Designing a minibinder against an Acetobacteraceae heme-binding protein

The target is a heme-binding protein from Acetobacteraceae, or possibly one domain of it.

Target sequence: MQLATALDYIDRALQIARERGVKVAVAVVDAGGHLVAFKKDDGTQLGSIELALSKARTSALFLRPTEDMEKALHAGKTMIAALPNVLPAGGGAPIMVNGAVIGALGLSGGEGETDARLAEVTIKAFGIS

Its site combines helical residues (including R57, L61, F62 and M79), loops (including A31–H34, L63, R64 and L83–N85) and A100 on a strand.

Starting binder, 63 residues: SPEEERRVREAAAPYLEALEAMKADEAAAGRDGGVDFERIFDLGLTPSERQEVMDRIWESLLS

Here is the predicted structure of the unmutated complex.
Amino acid sequence: MQLATALDYIDRALQIARERGVKVAVAVVDAGGHLVAFKKDDGTQLGSIELALSKARTSALFLRPTEDMEKALHAGKTMIAALPNVLPAGGGAPIMVNGAVIGALGLSGGEGETDARLAEVTIKAFGIS
Amino acid sequence: SPEEERRVREAAAPYLEALEAMKADEAAAGRDGGVDFERIFDLGLTPSERQEVMDRIWESLLS
Repeated sequence: MQLATALDYIDRALQIARERGVKVAVAVVDAGGHLVAFKKDDGTQLGSIELALSKARTSALFLRPTEDMEKALHAGKTMIAALPNVLPAGGGAPIMVNGAVIGALGLSGGEGETDARLAEVTIKAFGIS
Repeated sequence: SPEEERRVREAAAPYLEALEAMKADEAAAGRDGGVDFERIFDLGLTPSERQEVMDRIWESLLS
């Protein structure tokens, strides 16, 4: 994961969120779960900073959107809530280049469904060109 | 490859065993089960090996 790539994802996520009237914190981590870049919009909810970081890290760890874990939890897989250092809340998504996960994006500022949709749309914007 | 499969099985085993123990003791689910998923970053797995380990862990969580 290069810094310039991480910033491109973050800036796109902020743009998409603003278009939908949502203020978010956005983090990108590398494939080892280490922070590469972070931005937040002014007026983003205070708790969103740590949540964005945790979502990015959880997605990098499990190599999948954090919404998958949230849905499984809501479907009755309650052991997911007991996993240490894992945040089962939508808004985390893996960043893939040439079929390999090179890092993950984490986004927080709305409710879990809103955060999951914003993350999904952001990732898809880089897969369309 | 047989060597990749062996590394995947060996890396996944502690996590799968811990998850099975947690499933058997639902009352202990809120306690630290002794599983630190972040250690997966330190095992020196290739990207494909890591993907397979996490897929097996995920399937165990869903079962």

All structures and effects of edits come from a predictive calculation, with nothing measured. Each variant is built on and compared with the incumbent, the best design so far. Edits always name binder residues.

1. Q: What does L61→Y in helix 3 do? A: It is predicted to destabilize the complex. The leucine rests against target L83, whereas the tyrosine variant cannot be placed reliably. A larger, polar-tipped ring may suit this nonpolar spot poorly.

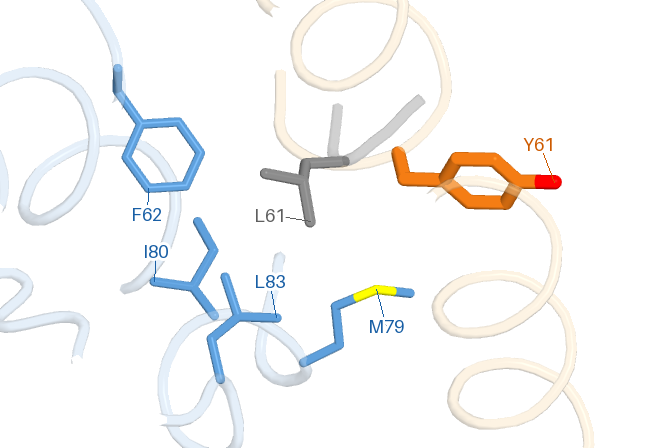
L61→Y near target F62, M79, I80 and L83, with old side chains gray, new ones orange and target residues blue. Here and below, any dashes link polar atoms that lie close in one sampled model; the text follows the consensus of the predictions, so the two can differ.

2. Q: How does the loop edit A29→L fare? A: Computed binding goes down. The alanine grazes target A82, and the leucine finds no lasting partner, so its extra nonpolar bulk apparently adds nothing to the interface.

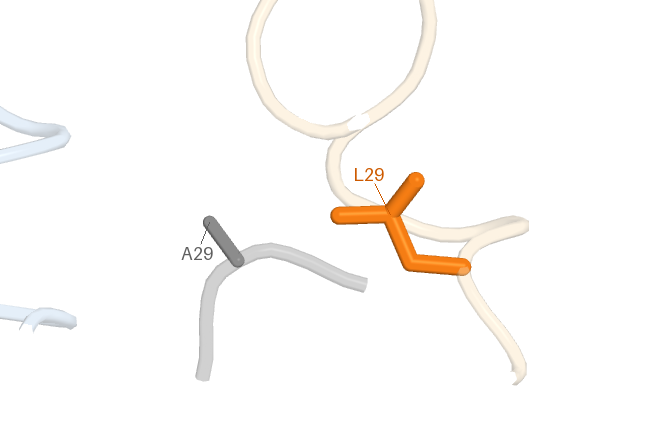
A29→L, with the old binder superimposed on the new pose and no target residue near enough to show.

3. Q: What follows from M54→D with S63→A? A: The calculation disfavors the pair. Binder M54 lies against target F62 and L63, while binder S63 only brushes target K77. The variant's placement is uncertain. A charge among nonpolar groups is the likelier cause, though neither edit is isolated.

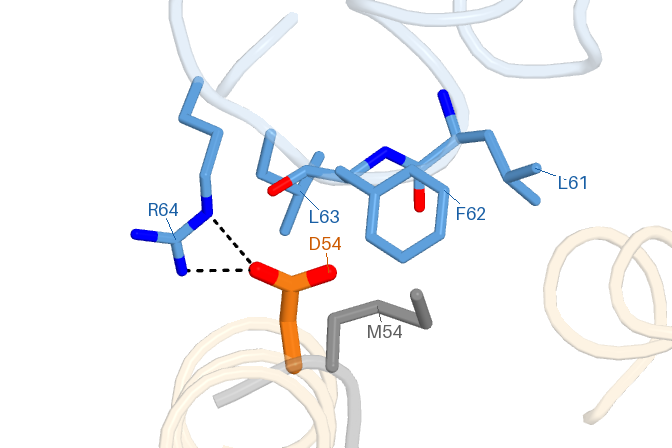
M54→D near target L61, F62, L63 and R64.

4. Q: What about M22→F, F37→Y and W58→L together? A: The variant is predicted to bind far more weakly. In the incumbent, M22 meets target M79, F37 meets target L61, F62 and L83, and W58 meets target R64, D68 and M69. Reshaping all three leaves no dependable pose and no single edit to blame.

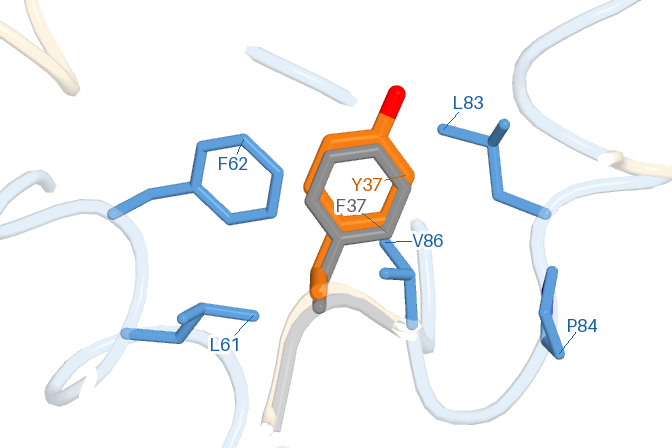
F37→Y near target L61, F62, L83, P84 and V86.

5. Q: How does the calculation treat A13→R with E26→L? A: It strongly disfavors them. Neither original residue touches the target consistently, yet the variant has no clear docking position. The contacts do not explain this.

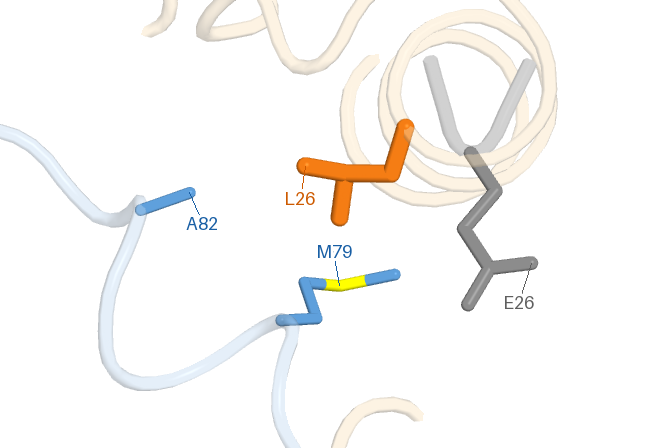
E26→L near target M79 and A82.

6. Q: What happens with S63→E at the binder's C terminus? A: Computed binding is essentially unchanged, and the incumbent stays. Like serine, glutamate only skims target K77, forming no salt bridge. Binder M54 gains contact with target L61, to no evident benefit.

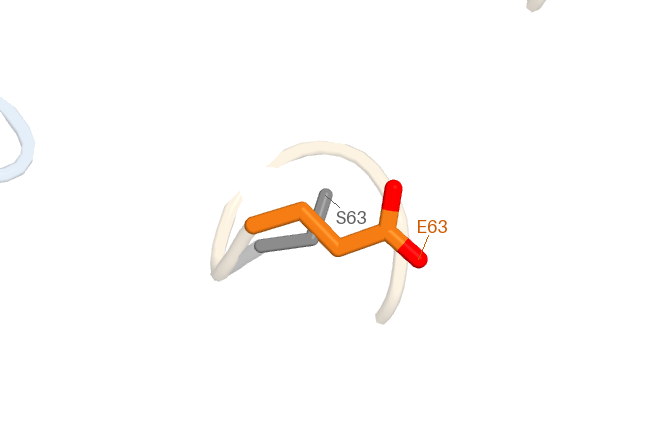
S63→E, with no target residue within drawing range.

7. Q: How do A29→G, L61→A and L62→D fare together? A: They are predicted to destabilize the complex. Originally, binder A29 grazes target A82, binder L61 meets target L83, and the backbone of binder L62 hydrogen-bonds to target K77. The new arrangement is uncertain. Lost nonpolar surface may contribute, but the edits cannot be separated.

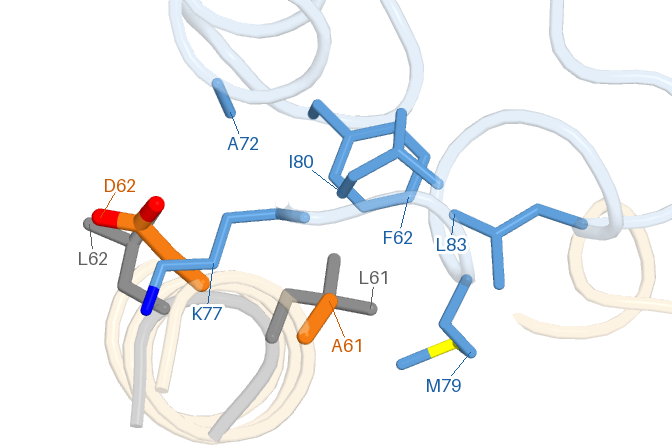
L61→A and L62→D near target F62, A72, K77, M79, I80 and L83.

8. Q: What do M22→T, K23→Q and F37→R do? A: Computed binding falls. Binder M22 and K23 both lean on target M79, and binder F37 occupies a nonpolar patch. The variant yields no trustworthy pose. Shorter chains beside the methionine, or a charge in that patch, could be responsible.

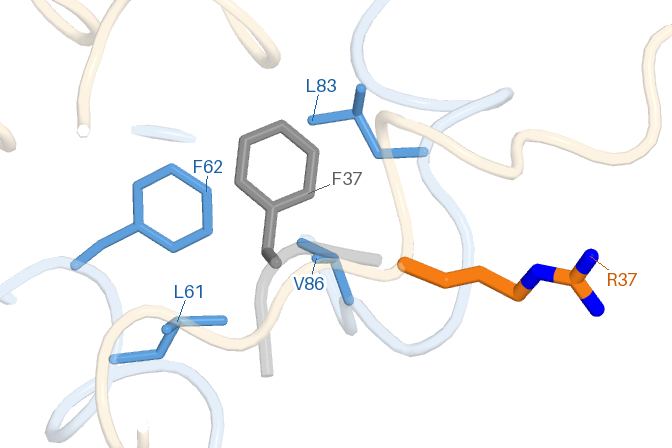
F37→R near target L61, F62, L83 and V86, with the variant superimposed on the earlier design's pose.

9. Q: What is the effect of L19→A with F37→V? A: Weaker binding is predicted. Alanine hardly reaches target M79, which leucine covered, and valine keeps target L61 but loses F62 and L83. New contacts from binder E38, M54 and W58 apparently fail to offset the reduced burial.

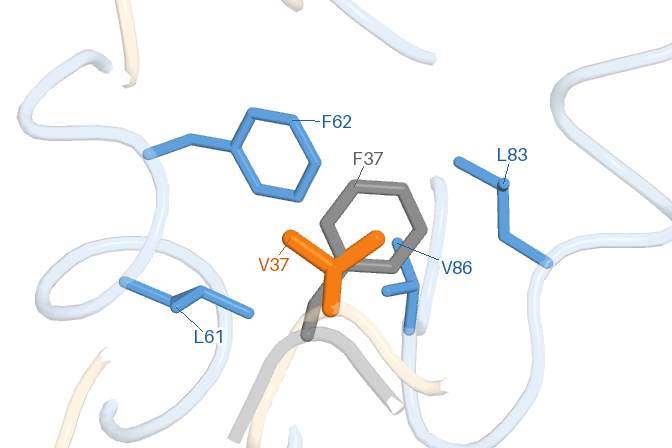
F37→V near target L61, F62, L83 and V86.

10. Q: And A24→E with F37→N? A: The calculation favors this variant, which becomes the incumbent. Binder position 24 has no regular target contact before or after. Asparagine, like valine, keeps target L61 and gives up F62 and L83, but it also hydrogen-bonds to the backbone of target P84. Binder V35, M54 and W58 gain target P84, L61 and A72, respectively. A small amide may suit this edge, where backbone is accessible, although its effect is not isolated.

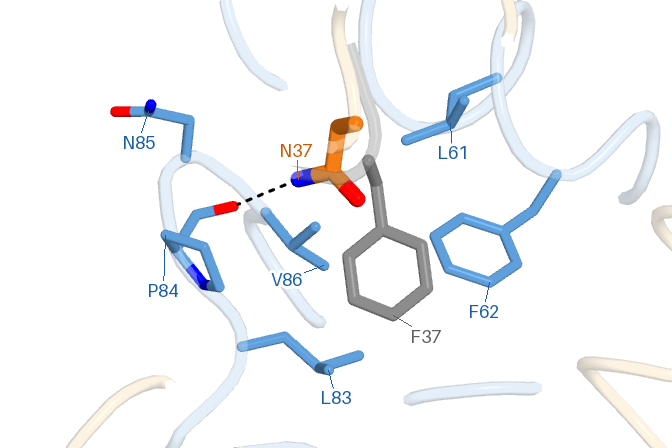
F37→N near target L61, F62, L83, P84, N85 and V86.

11. Q: What comes of K23→R, G33→P and E52→Q? A: They are predicted to stabilize the complex, and all are carried forward. Arginine lies against target M79 as lysine did, while binder positions 33 and 52 still lack persistent contacts. Proline might stiffen its loop, but the contacts offer no explanation.

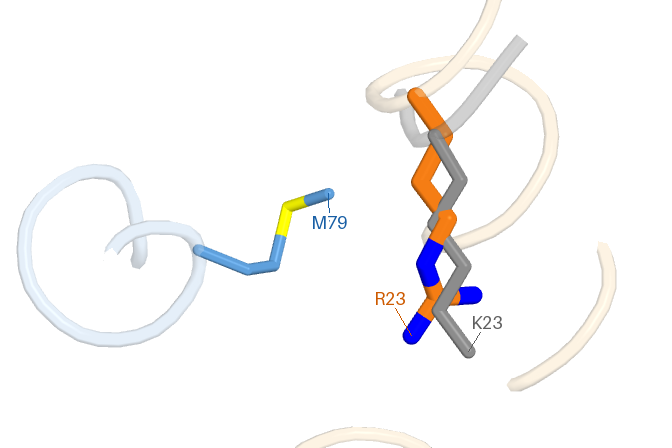
K23→R beside target M79.

12. Q: How does L62→Q with S63→D compare? A: Computed binding drops sharply. Binder position 62 keeps its backbone hydrogen bond to target K77, and position 63 still just brushes that lysine, so the contacts leave the drop unexplained. Both variants that make binder L62 polar fare poorly, hinting that its side chain matters, though both carry other edits.

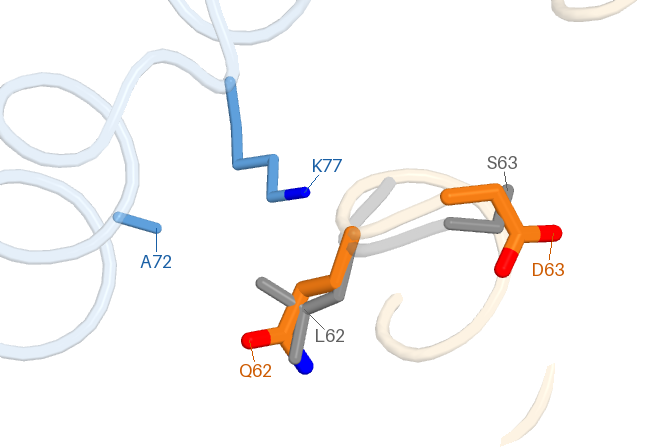
L62→Q and S63→D near target A72 and K77.

13. Q: What do L19→I, R50→Q and S63→Q do together? A: Much weaker binding is predicted. Binder R50 hydrogen-bonds to the backbone of target A31 and A60 and lies along target L63. The shorter glutamine loses those bonds and makes only glancing contact. Isoleucine also loosens contact with target M79, while binder position 63 remains marginal. Binder V35 leaves target P84, and binder D36 gains a hydrogen bond to target N85. Losing arginine's reach is a plausible cause, but is not tested alone.

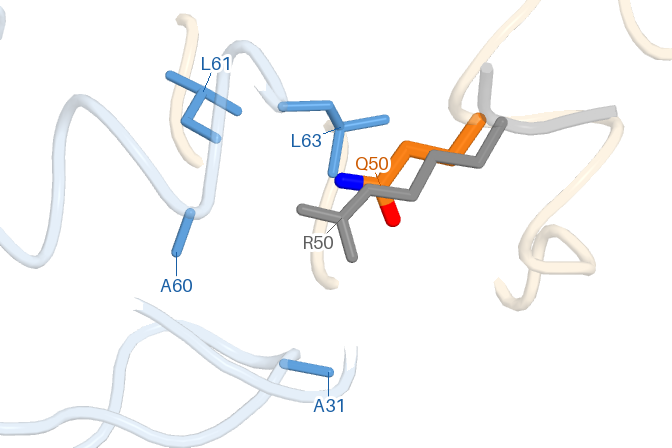
R50→Q near target A31, A60, L61 and L63.

14. Q: What does the loop edit V35→L do? A: The variant is predicted to bind more tightly and becomes the incumbent. Valine touches target P84, whereas the longer leucine reaches target L61 and F62, probably covering nonpolar surface that binder F37 once occupied. Binder D32 takes over target P84, and binder N37 moves its hydrogen bond to the backbone of target R57. Binder M22 and F41 lose contact with target A82 and G33, respectively.

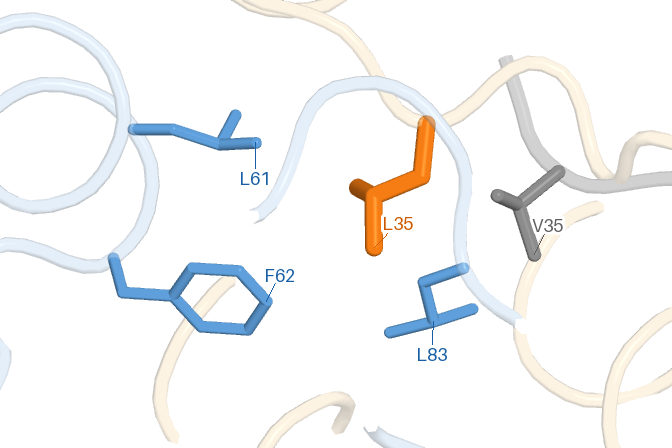
V35→L near target L61, F62 and L83, with the old binder superimposed on the new pose.

15. Q: How are the loop edits D32→I and D36→I judged? A: The calculation heavily disfavors them. Binder I32 retains target P84, and I36 settles against target L61, which the aspartate only grazed. However, binder L35 loses target L61 and F62, and binder N37 loses target G33. Despite new contacts from binder M22 and P33, the isoleucines seem to rearrange the loop at leucine's expense.

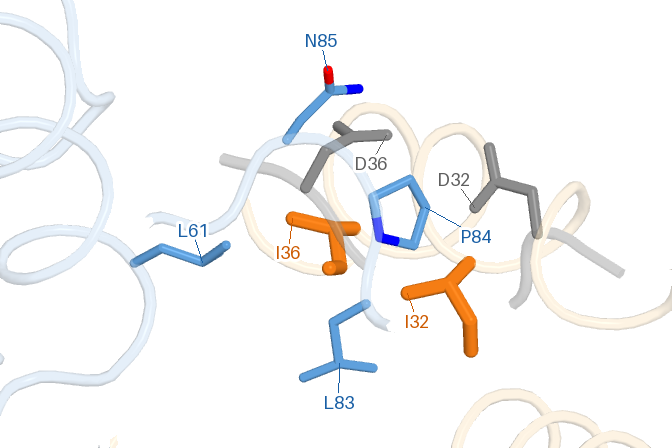
D32→I and D36→I near target L61, L83, P84 and N85.

16. Q: What results from L61→M? A: Computed binding goes down. In the incumbent, the leucine touches target F62, M79 and L83, and methionine exchanges M79 for I80. Since tyrosine also fares poorly, leucine's compact, branched shape may fit this hollow particularly well.

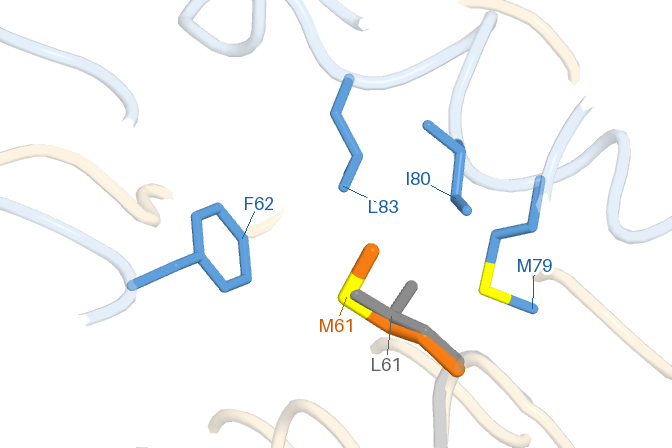
L61→M near target F62, M79, I80 and L83.

The best design overall is variant 14, carrying K23→R, A24→E, G33→P, V35→L, F37→N and E52→Q. It has a confidently modelled interface and is predicted to bind far more tightly than the start.

Final sequence: SPEEERRVREAAAPYLEALEAMREDEAAAGRDPGLDNERIFDLGLTPSERQQVMDRIWESLLS

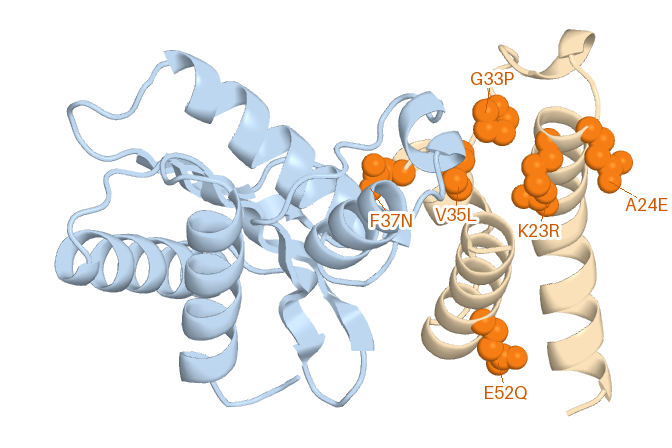
The final complex, with the target pale blue, the binder pale orange and side chains that differ from the start as orange spheres.

Against this target, the predictions favor close nonpolar coverage of target L61, F62, L63, M79 and L83. Binder L35, I40, M54, W58 and L61 supply much of it, with L19, M22 and R23 gathered around target M79 and F41 against target A31 and G32. The clearest evidence, from single edits, supports leucine at binder positions 35 and 61.

Around that patch, the favored design uses polar side chains with specific partners. Binder R50 and N37 hydrogen-bond to target backbone, while binder E38 and D55 form salt bridges with target R57 and R64, respectively.

The predictions discourage leucine at binder position 29 and tyrosine or methionine at 61. With less certainty, because the edits come in combinations, they also discourage shortening binder R50, replacing L19, making M54 or L62 polar, and exchanging the loop aspartates D32 and D36 for isoleucine.